# Nanobody mutations against a glutaredoxin-related protein

The target is a glutaredoxin-related protein from Pseudomonadota.

Target sequence: MSKPVLFFANLCPDTAPFVAELARLEVDYESVEIMSSMANFKRFLTLRDQHPAFEQAKGNGYIGIPALLWADEQVVLDIHQLKDIFG

Starting nanobody, numbered sequentially rather than by an antibody scheme: QVQLVESGGGLVQAGGSLRLSCAASGLYLLILLRGWFRQAPGKEREFVAAIDSDGIIDYADSVKGRFTISRDNSKNTQYLQMNSLKPEDTAVYYCAAVGIELGPDRGMRMYWGQGTQVTVSS

In silico complex, binder last:
Amino acid sequence: MSKPVLFFANLCPDTAPFVAELARLEVDYESVEIMSSMANFKRFLTLRDQHPAFEQAKGNGYIGIPALLWADEQVVLDIHQLKDIFG
Amino acid sequence: QVQLVESGGGLVQAGGSLRLSCAASGLYLLILLRGWFRQAPGKEREFVAAIDSDGIIDYADSVKGRFTISRDNSKNTQYLQMNSLKPEDTAVYYCAAVGIELGPDRGMRMYWGQGTQVTVSS
């Protein structure tokens, strides 16, 4: 129903390979660059504070991007899972 | 590694003022956003104020007009000036920063300070 939502930052070094994999898999998504506005940042933090997929990233000090929210409640942080979901 | 250390908390009477400071040390970090959050006992941590790298500022509605965030990039320090304090402002205040560490383990990180207690007596 709803499009996947990609939370990312242009300056994050993991963004380019993640976006390239989504493009290879022909995934259509809404782009939310979390550093481009406070609204985008707070939207991401709301998800990050509540979703268990971020627990490892939080524990290691990472903000947890790129993160793909899909099917309204599933979050993918691991680029290697994208082909299993969308391939 | 990068550490954020808050100072300036304490006990103050309602209507008073405090100025919080947060100094960053051990910095190999490109800072993209600086923020303040607070957590009262039994409550979730809440957003207070943030300033991004372009200087755009946002405040929680509950503190607008009373609190001012600022920064001094030459000292790697951010500040929260808190005026007209109310008992409801009583909380542990945490500074935060979002940035990219320079070096082999690059990635976007979010750092938190250990917190400083602010207590506003009625």
């Amino acid at each position: 129903m709803s499009k996947p939502v990609l939370f990312f930052a242009n300056l994050c070094p993991d963004t380019a390979p993640f976006v390239a994999e989504l493009a290879r898999l022909e995934v259509d998504y809404e782009s939310v660059e979390i550093m481009s506005s406070m609204a985008n940042f707070k939207r991401f933090l709301t998800l990050r504070d509540q979703h268990p997929a971020f627990e490892q990233a939080k524990g290691n000090g990472y903000i947890g991007i790129p993160a793909l929210l899909w099917a309204d409640e599933q979050v993918v942080l691991d680029i290697h899972q994208l082909k299993d979901i969308f391939g | 590694q990068v550490q954020l250390v808050e100072s300036g908390g304490g006990l103050v009477q309602a209507g008073g003022s405090l100025r919080l400071s947060c100094a960053a040390s051990g910095l190999y970090l490109l800072i993209l956003l600086r923020g303040w959050f607070r957590q009262a006992p039994g409550k979730e941590r809440e957003f207070v104020a943030a300033i991004d790298s372009d200087g755009i500022i946002d405040y929680a509605d509950s503190v607008k007009g009373r609190f001012t965030i600022s920064r001094d990039n030459s000292k790697n320090t951010q500040y929260l000036q808190m005026n007209s304090l109310k008992p409801e402002d009583t909380a542990v205040y945490y500074c935060a920063a979002v940035g990219i560490e320079l070096g082999p383990d690059r990635g976007m990180r979010m750092y938190w300070g250990q917190g400083t207690q602010v207590t506003v007596s009625s």

Every structure and binding outcome here comes from prediction, and none has been measured.

Trial 1. The binder's Leu30, a CDR1 residue with no consistent target contact, is mutated to Arg. Predicted affinity is essentially unchanged. Arg30 finds no lasting partner either, which probably explains why so different a side chain is tolerated. The starting sequence remains the working design.

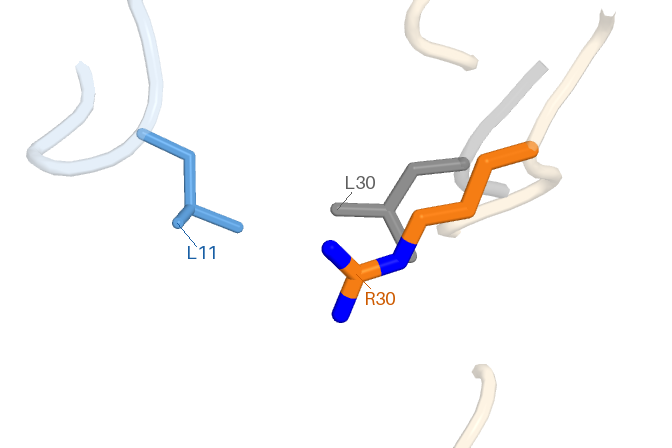
Leu30 to Arg, with the old side chain in gray, the new one in orange and the target's Leu11 in blue. Each close-up shows one of several predicted models, with close polar atoms joined by dashes; the text follows the consensus of the predictions, so the two can differ.

Trial 2. Two mutations come together, Ile51 to Tyr in CDR2 and Met110 to Tyr in CDR3. Ile51 only grazes the target's Met38, while Met110 lies against target Leu45 and Ile63 and shares a backbone hydrogen bond with Gly61. The pair is predicted to destabilize the complex severely and is dropped. No reliable binding pose emerges. A rigid ring may not fit where Met110 sits, but its effect cannot be separated from that of Tyr51.

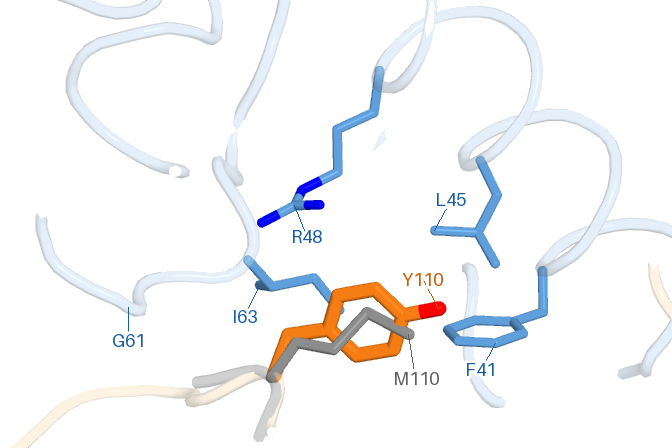
Met110 to Tyr, shown with target Phe41, Leu45, Arg48, Gly61 and Ile63.

Trial 3. Leu32 to Lys changes a CDR1 residue that rests on the target's Met35. The mutation is computed to be unfavorable, so Leu32 stays. Lys32 lies against target Leu11 instead, suggesting that a flexible, charged side chain is a poor substitute for leucine as nonpolar cover for Met35.

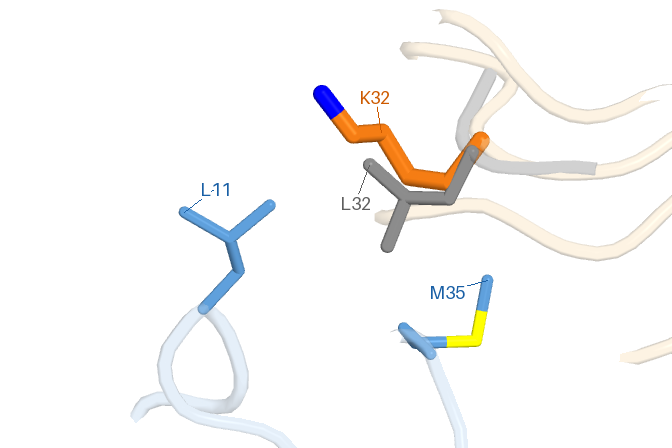
Leu32 to Lys, with the target's Leu11 and Met35.

Trial 4. Leu32 to Thr is combined with Ile100 to Pro in CDR3. The original residues touch target Met35 and Leu11, respectively. Predicted affinity falls sharply, and neither mutation is kept. The binder cannot be placed with confidence, so there are no new contacts to read. Threonine offers less nonpolar surface and proline may distort the loop, and either or both could be responsible.

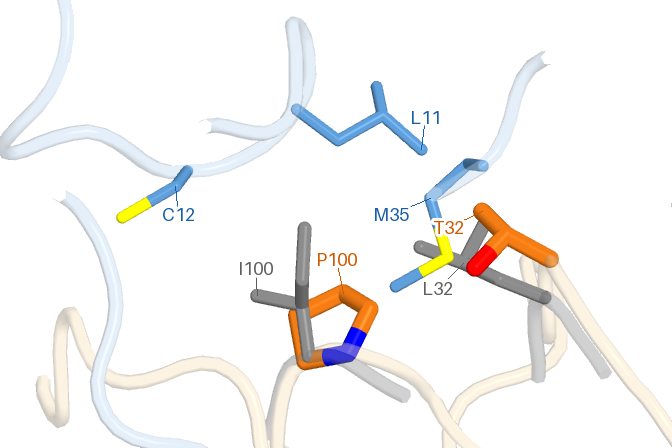
Leu32 to Thr and Ile100 to Pro, alongside target Leu11, Cys12 and Met35.

Trial 5. Val98 to Thr alters a CDR3 residue nestled among the target's Met35, Phe41 and Ile63. This is predicted to impair binding, and the working design keeps valine. Thr98 holds on to Phe41 and Ile63 but loses Met35, while the binder's Arg106 picks up target Pro13. Since threonine is nearly the same shape as valine, the likely cost is a hydroxyl group in hydrophobic surroundings.

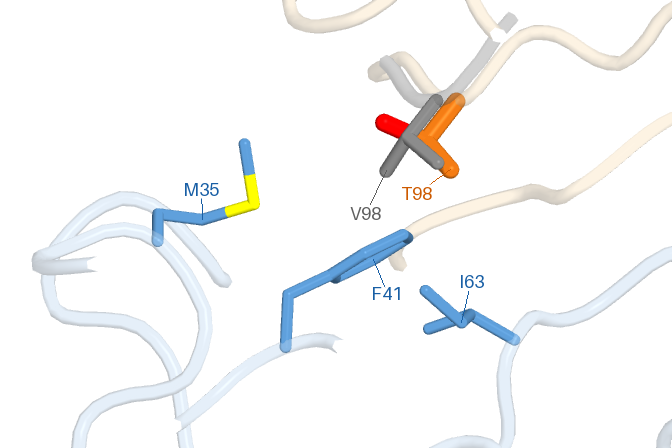
Val98 to Thr, with target Met35, Phe41 and Ile63.

Trial 6. In CDR2, Asp52 to Leu replaces a side chain lying against the target's Met38. Predicted affinity rises, and Leu52 enters the working design. The leucine touches the same methionine, which now also meets the binder's framework residue Phe47. A plausible reason is that a carboxylate no longer has to give up water beside a nonpolar side chain.

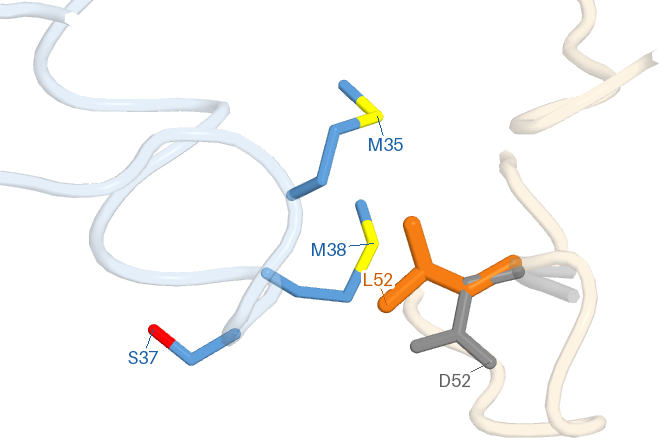
Asp52 to Leu, with the target's Met35, Ser37 and Met38.

Trial 7. Leu33 to Gln changes a CDR1 residue that contacts target Met35 and Phe41 in the working design. The mutation is expected to hurt badly and is set aside. Gln33 reaches both of the same residues, so the contacts alone do not explain the result. Its polar amide may be buried without the hydrogen bond partners it needs.

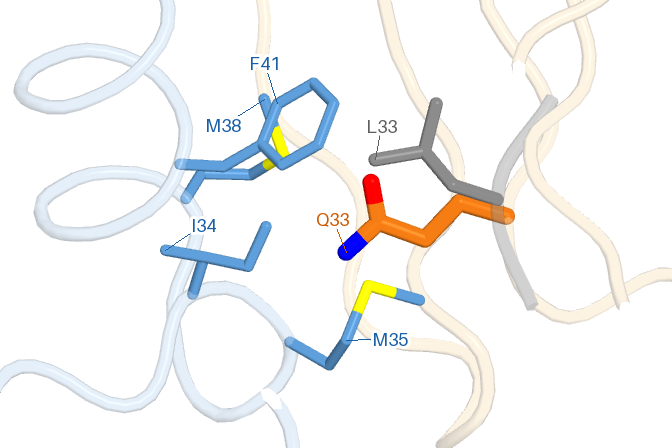
Leu33 to Gln, shown with target Ile34, Met35, Met38 and Phe41.

Trial 8. Gly107 to Arg adds a long side chain where CDR3 only brushes the target's Pro13 and Tyr62. The change is computed to be neutral and is not carried forward. Arg107 settles against Tyr62, but the binder's Met108 loses target Cys12 and its Arg109 loses a hydrogen bond to Tyr62. The gain and the losses may simply cancel.

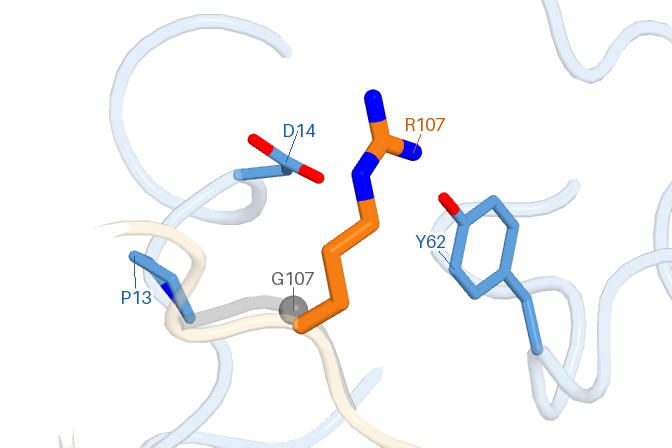
Gly107 to Arg, with target Pro13, Asp14 and Tyr62.

Trial 9. Asp58 to Arg reverses the charge of a CDR2 residue that touches the target's Met38 and forms a salt bridge with its Lys42. This is predicted to destabilize the complex, so Asp58 is retained. Arg58 still meets Met38, but the salt bridge is gone. The binder's Ala50 and Leu52 also come away from Met38, and its Arg109 from target Gly61, although Met110 gains target Phe41. Putting a like charge near Lys42 probably shifts the binder on the target.

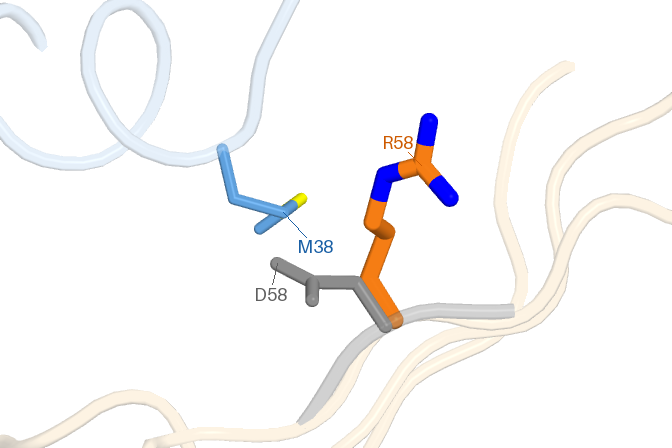
Asp58 to Arg beside target Met38, with the old binder superimposed on the new pose.

Trial 10. CDR3 takes two mutations, Arg106 to Gly and Arg109 to Tyr. Arg106 leans on the target's Pro13, while Arg109 lies along target Gly61 and Tyr62 and hydrogen bonds to Tyr62 and the Asn60 backbone. Together they are predicted to improve binding, and both join the working design. Gly106 only skims Tyr62, and Tyr109 keeps the arginine's contacts except the bond to Asn60. The contacts therefore do not account for the gain. Aromatic packing, reduced positive charge or a freer loop could each contribute, and neither mutation can be credited alone.

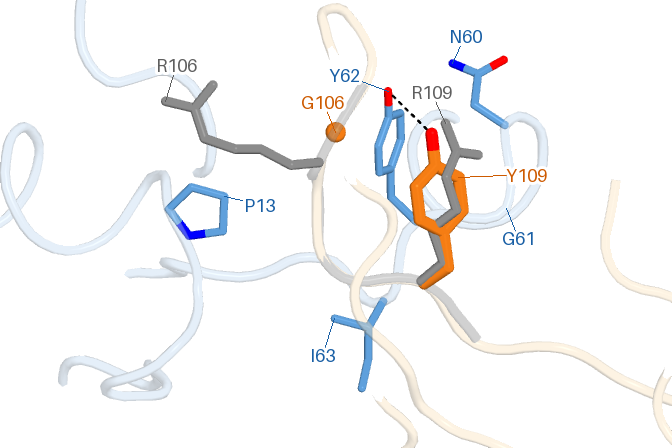
Arg109 to Tyr and Arg106 to Gly, with target Pro13, Asn60, Gly61, Tyr62 and Ile63.

Trial 11. Leu33 to Arg replaces the binder side chain resting on target Met35 and Phe41. It is computed to be highly unfavorable, and leucine stays. The prediction yields no trustworthy pose, but a long, charged residue is presumably hard to accommodate on this hydrophobic patch.

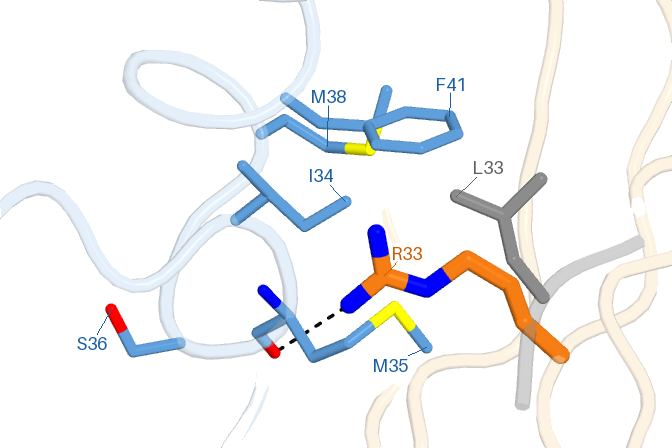
Leu33 to Arg, with the target's Ile34, Met35, Ser36, Met38 and Phe41.

Trial 12. Val98 to Trp enlarges a binder residue that at this stage touches target Phe41 and Ile63. Predicted affinity falls steeply, and the mutation is discarded. Here too the pose is unresolved. The indole is probably too bulky, which together with the threonine result suggests a site that selects for both small size and nonpolar character.

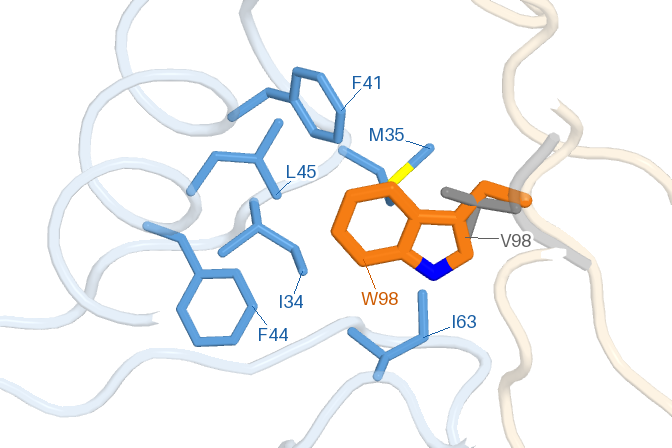
Val98 to Trp, shown with target Ile34, Met35, Phe41, Phe44, Leu45 and Ile63.

Trial 13. Leu52 to Thr shortens the CDR2 side chain lying on the target's Met38. Predicted binding holds about level, and the working design keeps Leu52. Thr52 makes only glancing contact with Met38, and the binder's Tyr109 loses its hydrogen bond to target Tyr62. This tolerance suggests that the gain in trial 6 owes more to removing aspartate than to leucine's packing.

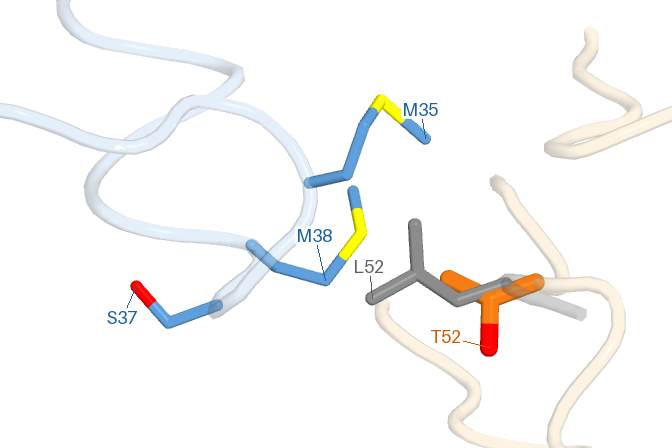
Leu52 to Thr, with target Met35, Ser37 and Met38.

Trial 14. Leu33 to Val puts a smaller hydrophobic residue at the binder position facing target Met35 and Phe41. The mutation is predicted to impair binding greatly and is not adopted. Val33 still touches both, so no lost partner explains the drop. The shorter, beta-branched side chain may fill the space less snugly, implying that hydrophobicity alone is insufficient here.

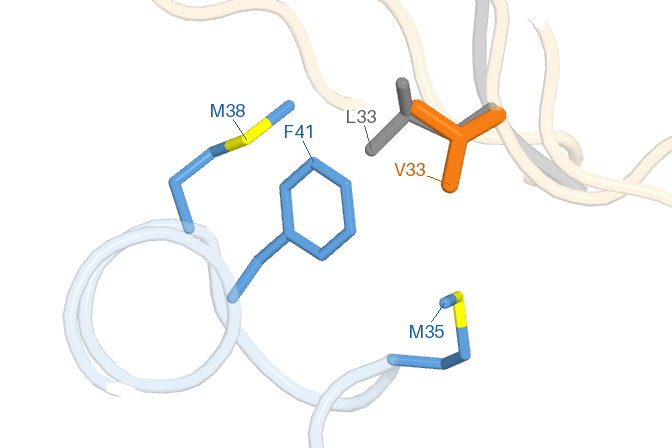
Leu33 to Val, with the target's Met35, Met38 and Phe41.

Trial 15. Leu33 to Gln is paired with Gly106 to Met. Leu33 sits against target Met35 and Phe41, and Gly106 scarcely reaches target Tyr62. The combination is expected to hurt severely, leaving the working design as it is. Gln33 retains only Met35, while Met106 meets target Pro13. The binder's Met108 trades target Met35 for Leu11, and its Met110 gains Phe41. Given trial 7, Gln33 is the likely cause, and the effect of Met106 remains unknown.

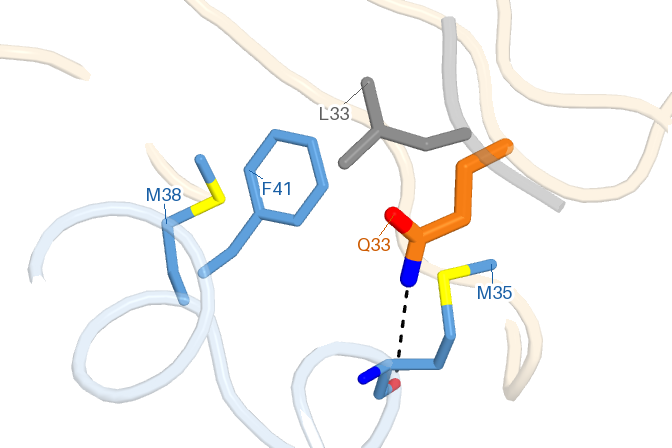
Leu33 to Gln, alongside target Met35, Met38 and Phe41.

Trial 16. Met110 to Leu changes the CDR3 residue that contacts target Leu45 and Ile63 and bonds through its backbone to Gly61. The mutation is predicted to stabilize the complex and is kept. Leu110 preserves the backbone bond and the Ile63 contact, and touches target Arg48 in place of Leu45. Leucine may fit this spot better, or lose less freedom on binding than flexible methionine does.

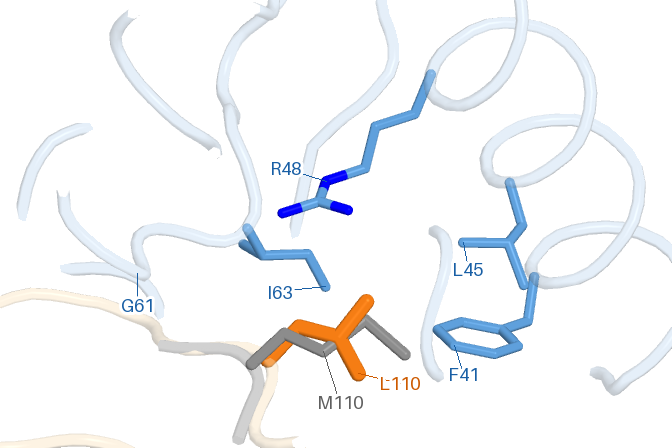
Met110 to Leu, with target Phe41, Leu45, Arg48, Gly61 and Ile63.

The best design overall carries Asp52 to Leu, Arg106 to Gly, Arg109 to Tyr and Met110 to Leu. Its predicted binding is far better than that of the starting nanobody, and its interface is modelled with confidence.

Final sequence: QVQLVESGGGLVQAGGSLRLSCAASGLYLLILLRGWFRQAPGKEREFVAAILSDGIIDYADSVKGRFTISRDNSKNTQYLQMNSLKPEDTAVYYCAAVGIELGPDGGMYLYWGQGTQVTVSS

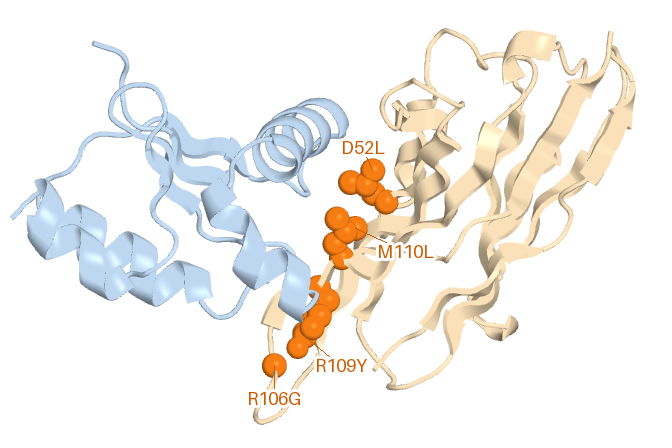
The final complex, with the target in pale blue, the binder in pale orange and the side chains that differ from the start as orange spheres.

The predictions favor closely fitted nonpolar side chains over the target's Met35, Phe41 and Ile63. The binder's position 33 appears especially demanding, with leucine strongly preferred to glutamine, arginine and even valine. Position 98 favors small, hydrophobic valine over threonine or tryptophan, and position 32 favors leucine over lysine.

Around target Met38, the predictions favor an uncharged residue at binder position 52, where leucine and threonine both serve, and an acidic Asp58 to pair with target Lys42. In the final model, framework residues Phe37 and Phe47 add packing and Arg45 forms a salt bridge with target Asp49, though none of these is tested.

In CDR3, Met108 and Leu110 supply nonpolar contacts and backbone hydrogen bonds to target Ile63 and Gly61, respectively. Leucine is preferred to methionine at 110, and Gly106 and Tyr109 are favored as a pair. Arginine at 30 or 107 brings no predicted benefit. The changes to avoid are polar or differently sized side chains on the central hydrophobic patch and a positive charge at 58. Tyr51 with Tyr110, and Thr32 with Pro100, are also disfavored, but only as pairs is there evidence against them.